Scientist: The target is the flagellar assembly factor FliW: MKKIKTKPYGEIEVSERQRIYFPEGIIGFEDVKYYYLLDSREGPFYWLQAESIPELAFLLVNPRLFMEDYELMVREEDIKSLNPESKDDIIDFAIVTVPEDPSRISANLMGPIIINRKTKVAKQVISLNEKYTVKHYILDEMKKRNANLVKSR

The starting binder is a nanobody, numbered sequentially along its chain: QVQLVESGGGLVQAGGSLRLSCAASGRTFIIIVMGWFRQAPGKERESVAAIITLLGRAHYADSVKGRFTISRDNSKNTVYLQMNSLKPEDTAVYYCAASEDWDDFMRGEENYWGQGTQVTVSS

This is the structural model for those sequences.
């Protein structure tokens, strides 16, 4: 266990098992290579907290929480570059933006984060799904999902 | 539809605490937001706190920030309002509310409503 300073929680203890390496960084922050993946204390989110920059953290969500038909469509080369032993080694997240207006919370489905859960190597990639944008309003997607559930029942 | 059942109201001295509960039943999967409104005698009903149930993101009226905390237990379809540092001006009937739409919720429109529970804060 070691202590790091985090944006959401101040100083906390973290395990090396939580450490994620981004060889190419994240778009806009390419020089920052090391992050910790933290469970959110509130709800289904994760924090991707930069190891050495307390004010740099990304809020992550599994898009399947709000989009039933979500499909991770990325280049085969992007998957191969993480050297998975099987498809189950790759987990994925969308970066979330939380504005002051809670109704406008959004997810970037165009630029997902993919992680090899065994090697802890990760990258941000570009979705090939033409329907996905950098700003999907999560509450709108939840309403669509709920409407579909009503129809299916 | 959706039914809401509140509990936890009562009389408390200023500076004290109360915890309200609201359990939802029925077609609860349609609920996107739950929360609390209050209405004091002679005043309009006002939003107190709201939580986006699936995401756990909370919103508070300015008058209660730092003193009240909303939380949820999705396994029981229940939300809680922890009210600390209570003041006489918090005296009101507190109504649990739920909605399929955030904007409707905040406007107090088309909400499912509980029966209300009285909270009285004595000086």
């Amino acid at each position: 266990m070691k202590k790091i300073k985090t944006k959401p929680y101040g100083e906390i203890e973290v395990s090396e098992r939580q450490r994620i390496y981004f060889p190419e960084g994240i778009i806009g922050f390419e020089d920052v290579k090391y992050y910790y993946l933290l469970d959110s204390r509130e709800g289904p989110f994760y924090w991707l907290q930069a190891e050495s920059i307390p004010e740099l953290a990304f809020l992550l969500v599994n898009p399947r929480l709000f989009m039933e038909d979500y499909e991770l469509m990325v280049r085969e080369e992007d998957i191969k570059s993480l050297n998975p032993e099987s498809k189950d080694d790759i987990i994925d997240f969308a970066i979330v933006t939380v504005p002051e207006d809670p109704s406008r919370i959004s997810a970037n489905l165009m630029g997902p984060i993919i992680i090899n859960r065994k090697t802890k190597v990760a990258k941000q990639v570009i979705s090939l799904n033409e329907k996905y944008t950098v700003k999907h309003y999560i509450l709108d997607e939840m309403k669509k999902r709920n409407a579909n559930l009503v129809k299916s029942r | 539809q959706v039914q809401l059942v509140e509990s936890g109201g009562g009389l408390v001295q200023a500076g004290g605490s109360l915890r309200l509960s609201c359990a939802a039943s029925g077609r609860t999967f349609i609920i996107i937001v739950m929360g609390w409104f209050r209405q004091a005698p002679g005043k309009e009903r006002e939003s107190v706190a709201a939580i986006i149930t699936l995401l756990g993101r909370a919103h508070y009226a300015d008058s209660v920030k730092g003193r009240f905390t909303i939380s949820r237990d999705n396994s029981k379809n229940t939300v809680y309002l922890q009210m600390n540092s209570l003041k006489p001006e918090d005296t009101a009937v507190y109504y649990c509310a739920a909605s399929e739409d955030w904007d409707d919720f905040m406007r107090g429109e088309e909400n499912y409503w509980g029966q209300g529970t009285q909270v009285t804060v004595s000086s």

Colleague: All the structures and binding effects we discuss are computed, not measured.

Scientist: What does L54I+L55F do in the binder's CDR2?

Colleague: It underperforms the starting design in silico. Isoleucine at 54 keeps the target's M142 but trades L65 for P44. Phenylalanine at 55 still lies against the target's F45, I105 and I138, but loses M142. The binder's H59 and W102 also lose packing, while its I52 gains some. Both edits keep hydrophobic character, so shape may be the problem, though neither can be blamed individually.

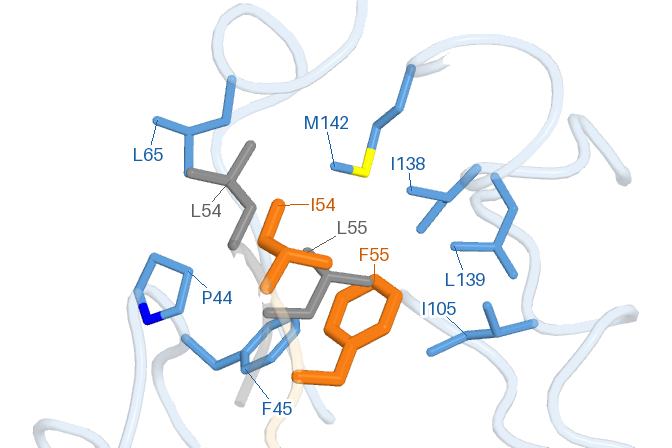
L54I+L55F near the target's P44, F45, L65 and M142, with old side chains gray, new ones orange and target residues blue. These views use one predicted model apiece and draw its polar contacts as dashes; the text counts only contacts that most of the models share.

Scientist: And L54F on its own?

Colleague: That also ranks lower than the start. The ring keeps leucine's contacts with the target's L65 and M142 and adds P44. Elsewhere, the binder's F29 gains a backbone hydrogen bond to the target's N146, but its W102 comes away from the target's L139. Extra hydrophobic bulk at 54 seems to rearrange the fit without improving it.

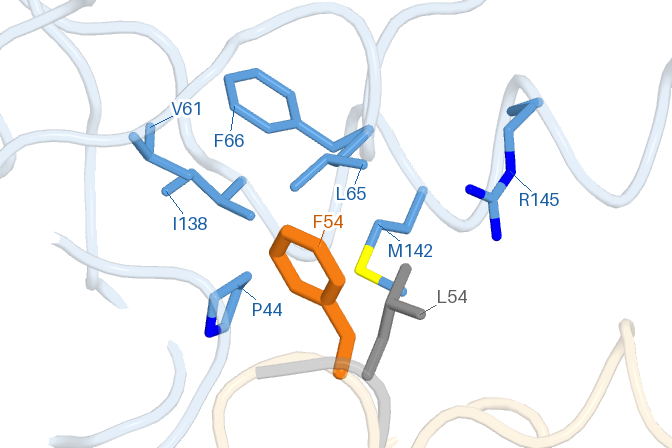
L54F among the target's P44, L65, M142 and R145.

Scientist: What about I32Q+W102L, in CDR1 and CDR3?

Colleague: The calculation strongly disfavors it and finds no reliable placement for the binder. In the starting design, I32 rests on the target's helical M142 and K143, while W102 covers its P102, S103 and L139. One edit makes a nonpolar contact polar and the other shrinks a broad ring, so either or both could be responsible.

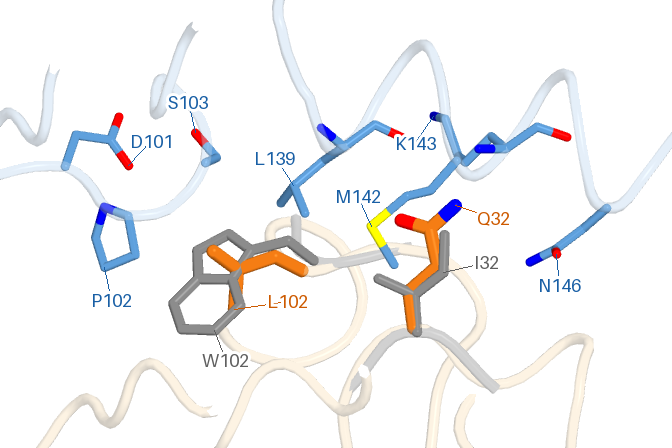
I32Q+W102L laid onto the earlier design's pose, with the target's P102, S103, L139, M142 and K143.

Scientist: How does I30N in CDR1 fare?

Colleague: It is predicted to weaken binding. Isoleucine and asparagine both just graze the target's N146 and V150, so the contacts don't explain the drop.

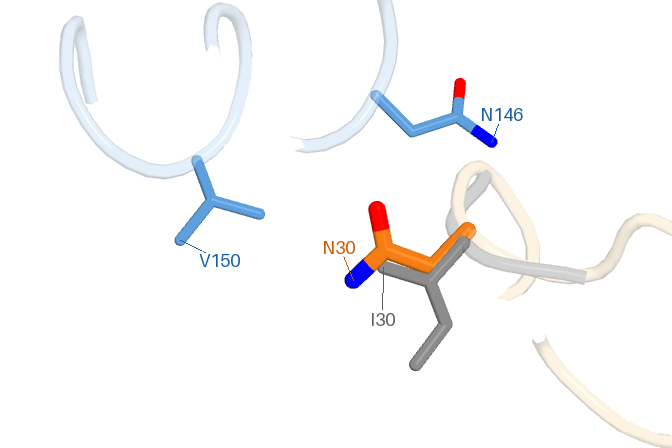
I30N beside the target's N146 and V150.

Scientist: What happens with R57H in CDR2?

Colleague: It outperforms the start in silico, becoming the best design so far. Arginine lay against the target's F45, whereas histidine settles on its P102 and I105. The binder's H59 gives up its own contact with that proline, and its F29 gains the backbone hydrogen bond to the target's N146. A compact, mostly neutral side chain may suit these nonpolar loop residues better than a long, charged one.

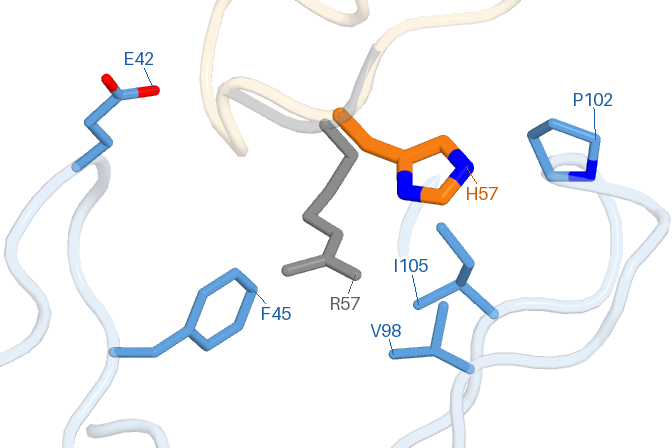
R57H with the target's F45, P102 and I105.

Scientist: With H57 in place, what does I30M do?

Colleague: The ranking is essentially unchanged, so I30 stays. Methionine makes firmer contact with the target's V150 than isoleucine does, but that packing brings no predicted benefit.

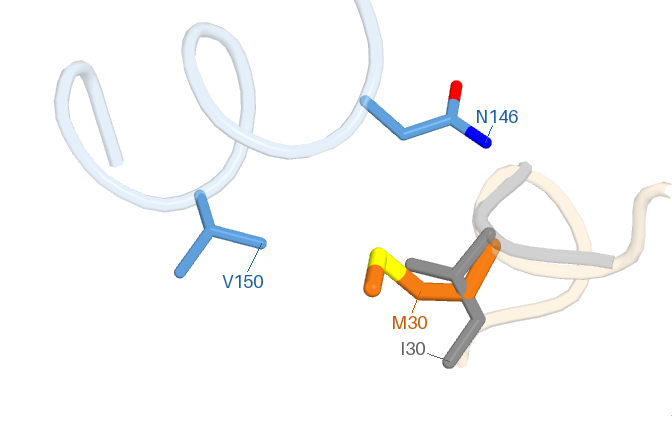
I30M next to the target's N146 and V150.

Scientist: And L54Q?

Colleague: It is expected to enhance affinity, and joins H57 in the best design so far. Glutamine gives up the target's L65 but stays against M142 and forms a hydrogen bond to R145. The binder's neighboring L55 also picks up contact with M142. Position 54 appears to sit where a hydrophobic patch meets a charged residue, suiting a side chain with a nonpolar stem and a polar tip.

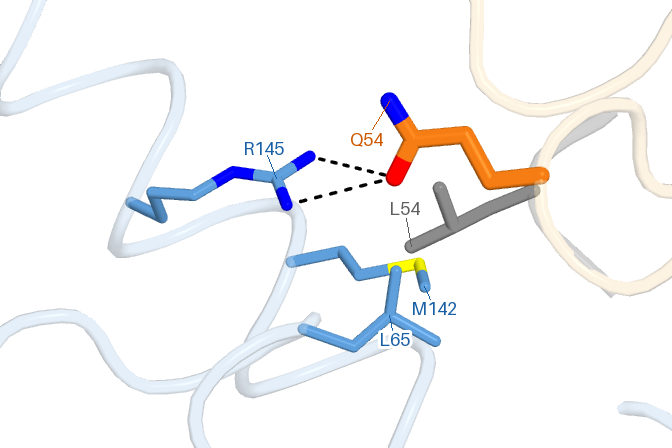
L54Q with the target's L65, M142 and R145.

Scientist: What does H57Y do?

Colleague: It ranks about level with the best design so far, and H57 is kept. Tyrosine preserves the contacts with the target's P102 and I105 and extends to V98. The site seems to have room for a larger ring without rewarding it.

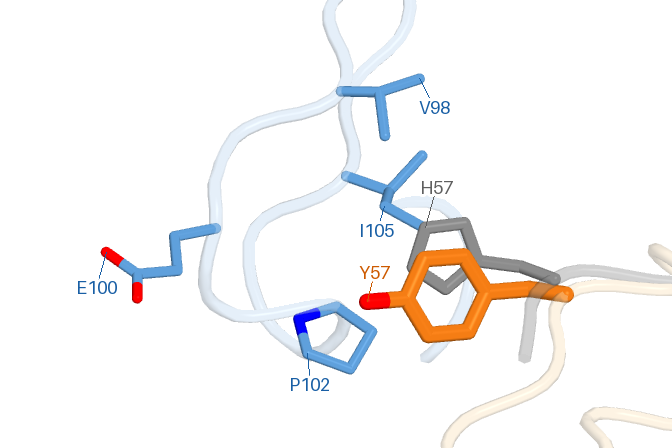
H57Y near the target's V98, P102 and I105.

Scientist: How about R27Y+L55D, in CDR1 and CDR2?

Colleague: That variant underperforms badly in silico, with no trustworthy model of the complex. The binder's R27 only brushes the target's V150, whereas L55 nestles among its F45, I138 and M142. Burying a carboxylate among those groups would cost its hydration with nothing in return. That makes L55D the likelier cause, although this pair doesn't separate the edits.

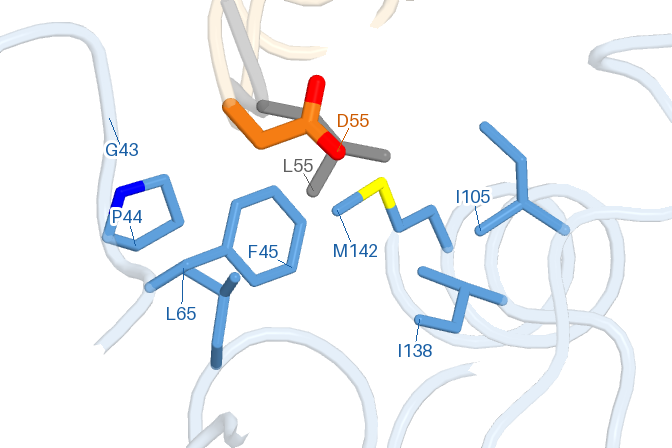
L55D laid onto the earlier design's pose, among the target's F45, I105, I138 and M142.

Scientist: What about Q54E+E100D, in CDR2 and CDR3?

Colleague: The calculation favors it, and both edits are carried into the best design so far. Glutamate at 54 still leans on the target's M142, and the hydrogen bond to R145 becomes a salt bridge. The binder's residue 100 hardly reaches the target's K143 before or after. The new charge pair is a plausible source of the gain, but Q54E doesn't appear alone to confirm that.

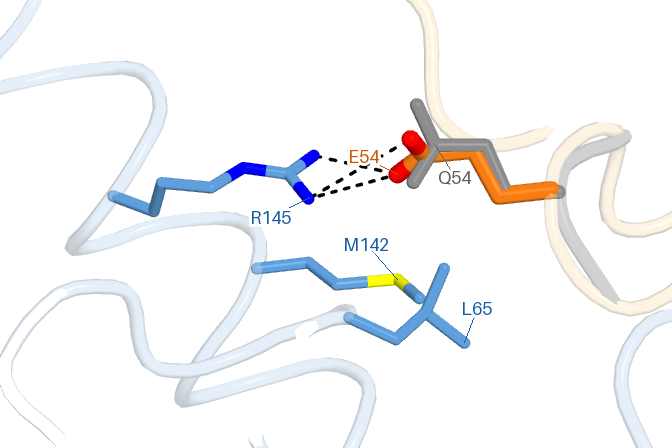
Q54E beside the target's L65, M142 and R145.

Scientist: From there, what does E54V+D100S do?

Colleague: It is predicted to weaken binding sharply. Valine touches the target's L65 and M142, but cannot form the salt bridge with R145. The binder's L55 also shifts from the target's M142 to I105. Serine at 100 remains as marginal to the target's K143 as aspartate was, so the contacts point toward position 54.

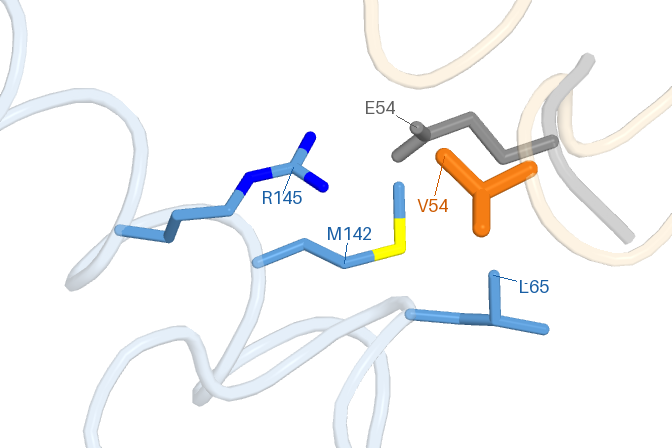
E54V with the target's L65, M142 and R145.

Scientist: And R27E, in CDR1?

Colleague: The calculation shows no real difference, so R27 remains. Arginine skims the target's V150, and glutamate makes no lasting contact with the target. Tolerating a charge reversal suggests that this position contributes little.

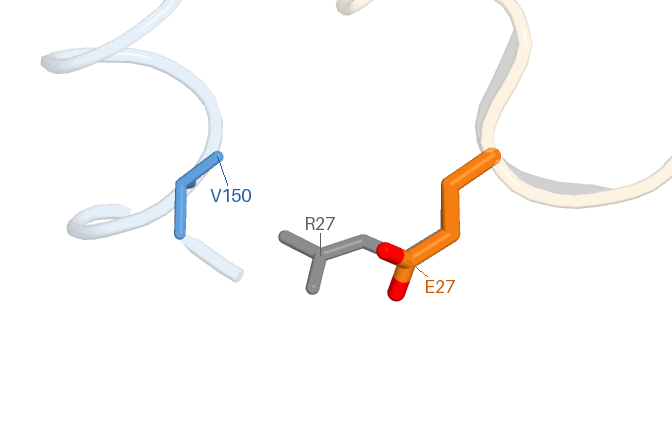
R27E near the target's V150.

Scientist: What does D100S do by itself?

Colleague: It ranks about the same as the best design so far, which keeps D100. Either side chain only grazes the target's K143. This points to E54V as the cause of the large drop with E54V+D100S, and supports the inference that pairing with the target's R145 matters.

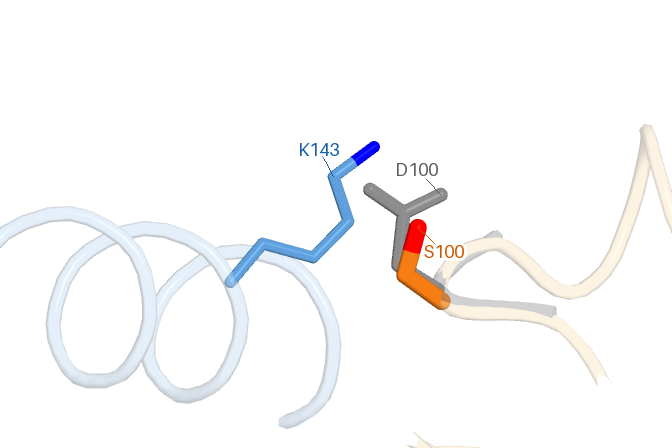
D100S beside the target's K143.

Scientist: How does H57V compare?

Colleague: Predicted binding holds steady, and histidine stays. Valine makes only glancing contact with the target's F45 and I105, but the binder's L55 takes up I105 and its H59 returns to the target's P102. Those neighbors may compensate. Since histidine, tyrosine and valine rank alike, the earlier gain may owe more to removing arginine than to adding a ring.

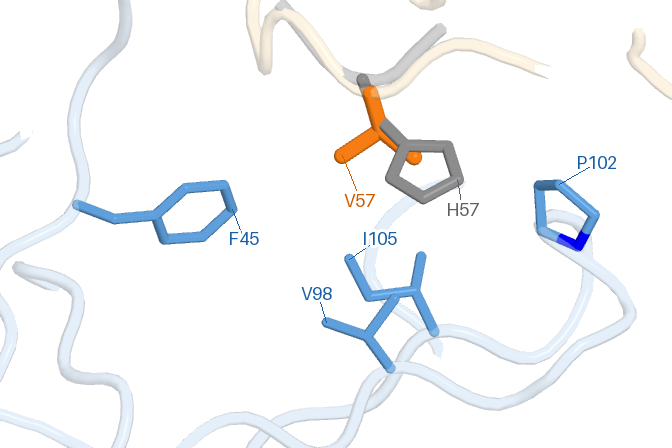
H57V with the target's F45, V98, P102 and I105.

Scientist: What about W102Q in CDR3?

Colleague: It is expected to reduce affinity greatly. Glutamine keeps tryptophan's contacts with the target's P102 and S103 and even adds L139, so the partners alone don't explain it. Perhaps the broad, rigid indole covers the proline in a way that a flexible polar chain cannot.

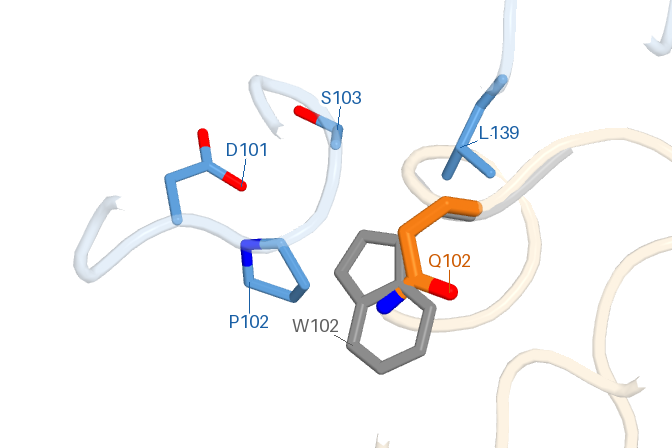
W102Q against the target's D101, P102, S103 and L139.

Scientist: And L55A?

Colleague: It ranks far lower, and the binder no longer has a dependable position on the target. Leucine fills the space among the target's F45, I138 and M142. Alanine is nonpolar too, but its methyl group would probably leave much of that space empty.

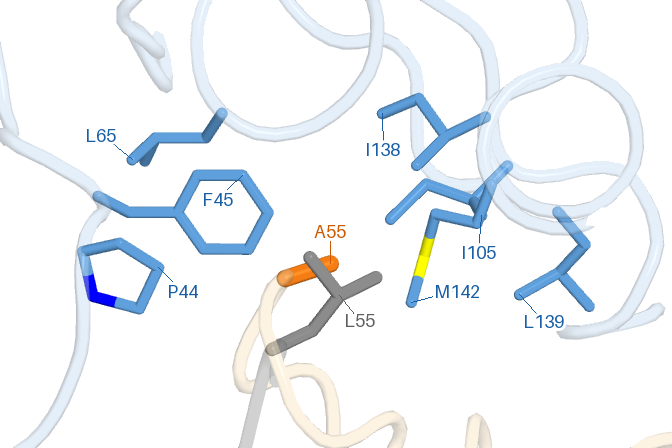
L55A among the target's F45, I105, I138 and M142.

Scientist: What does L55R do?

Colleague: It is heavily disfavored by the calculation, again without a credible bound arrangement. Arginine has length to spare, but would bring a charged group to where leucine meets the target's F45, I138 and M142. Together with the alanine and aspartate variants, this suggests that the site needs both enough volume and nonpolar character.

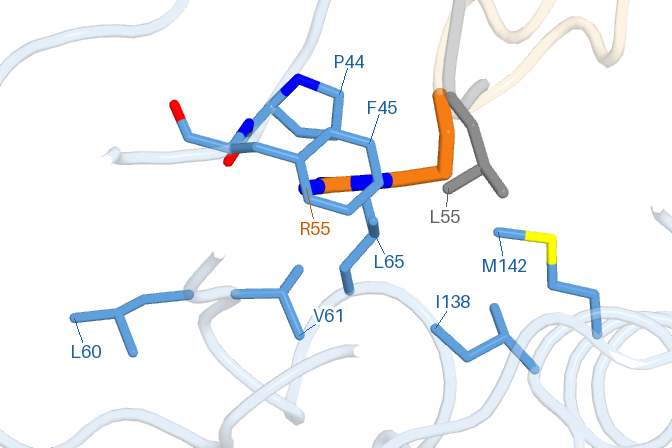
L55R laid onto the earlier design's pose, near the target's F45, L65, I138 and M142.

Scientist: Which design is best overall?

Colleague: The one carrying L54E+R57H+E100D relative to the start. It ranks far higher than the starting design, and its interface is predicted with confidence. Its sequence is: QVQLVESGGGLVQAGGSLRLSCAASGRTFIIIVMGWFRQAPGKERESVAAIITELGHAHYADSVKGRFTISRDNSKNTVYLQMNSLKPEDTAVYYCAASDDWDDFMRGEENYWGQGTQVTVSS

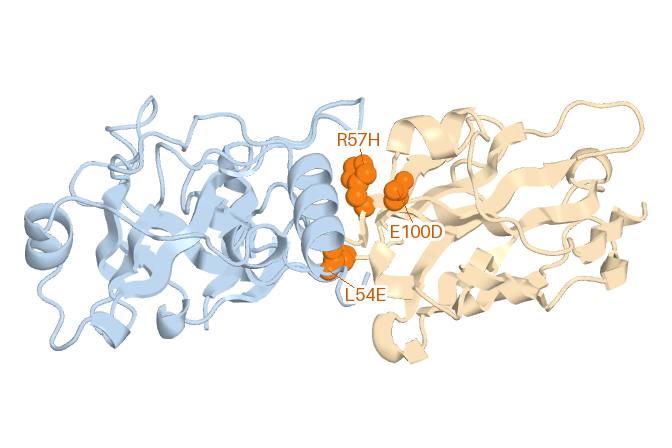
The whole final complex, with the target pale blue, the binder pale orange and side chains that differ from the start as orange spheres.

Scientist: So what does this target want from a binder?

Colleague: The predictions favor a hydrophobic center with charge pairing beside it. They favor leucine at binder position 55, against the target's F45, I138 and M142, and tryptophan at 102, over its P102 and S103. At 54 they favor glutamine or, apparently better still, glutamate, which can rest on the target's M142 while reaching R145. Position 57 accepts histidine, tyrosine or valine, with histidine preferred to arginine.

Other modelled contacts come from the binder's F29 with the target's N146, L149 and V150, I32 with M142 and K143, and I52 with L139. The binder's D101 forms a salt bridge to the target's K143, and its framework R72 hydrogen-bonds to the backbone of the target's E42. None of those binder residues is edited alone, so their importance is uncertain. The same goes for the binder's D103, which sits near the like charge of the target's D101.

Binder positions 27 and 100 look tolerant. The predictions argue against a tiny or charged side chain at 55, glutamine at 102, a purely hydrophobic residue at 54 and asparagine at 30.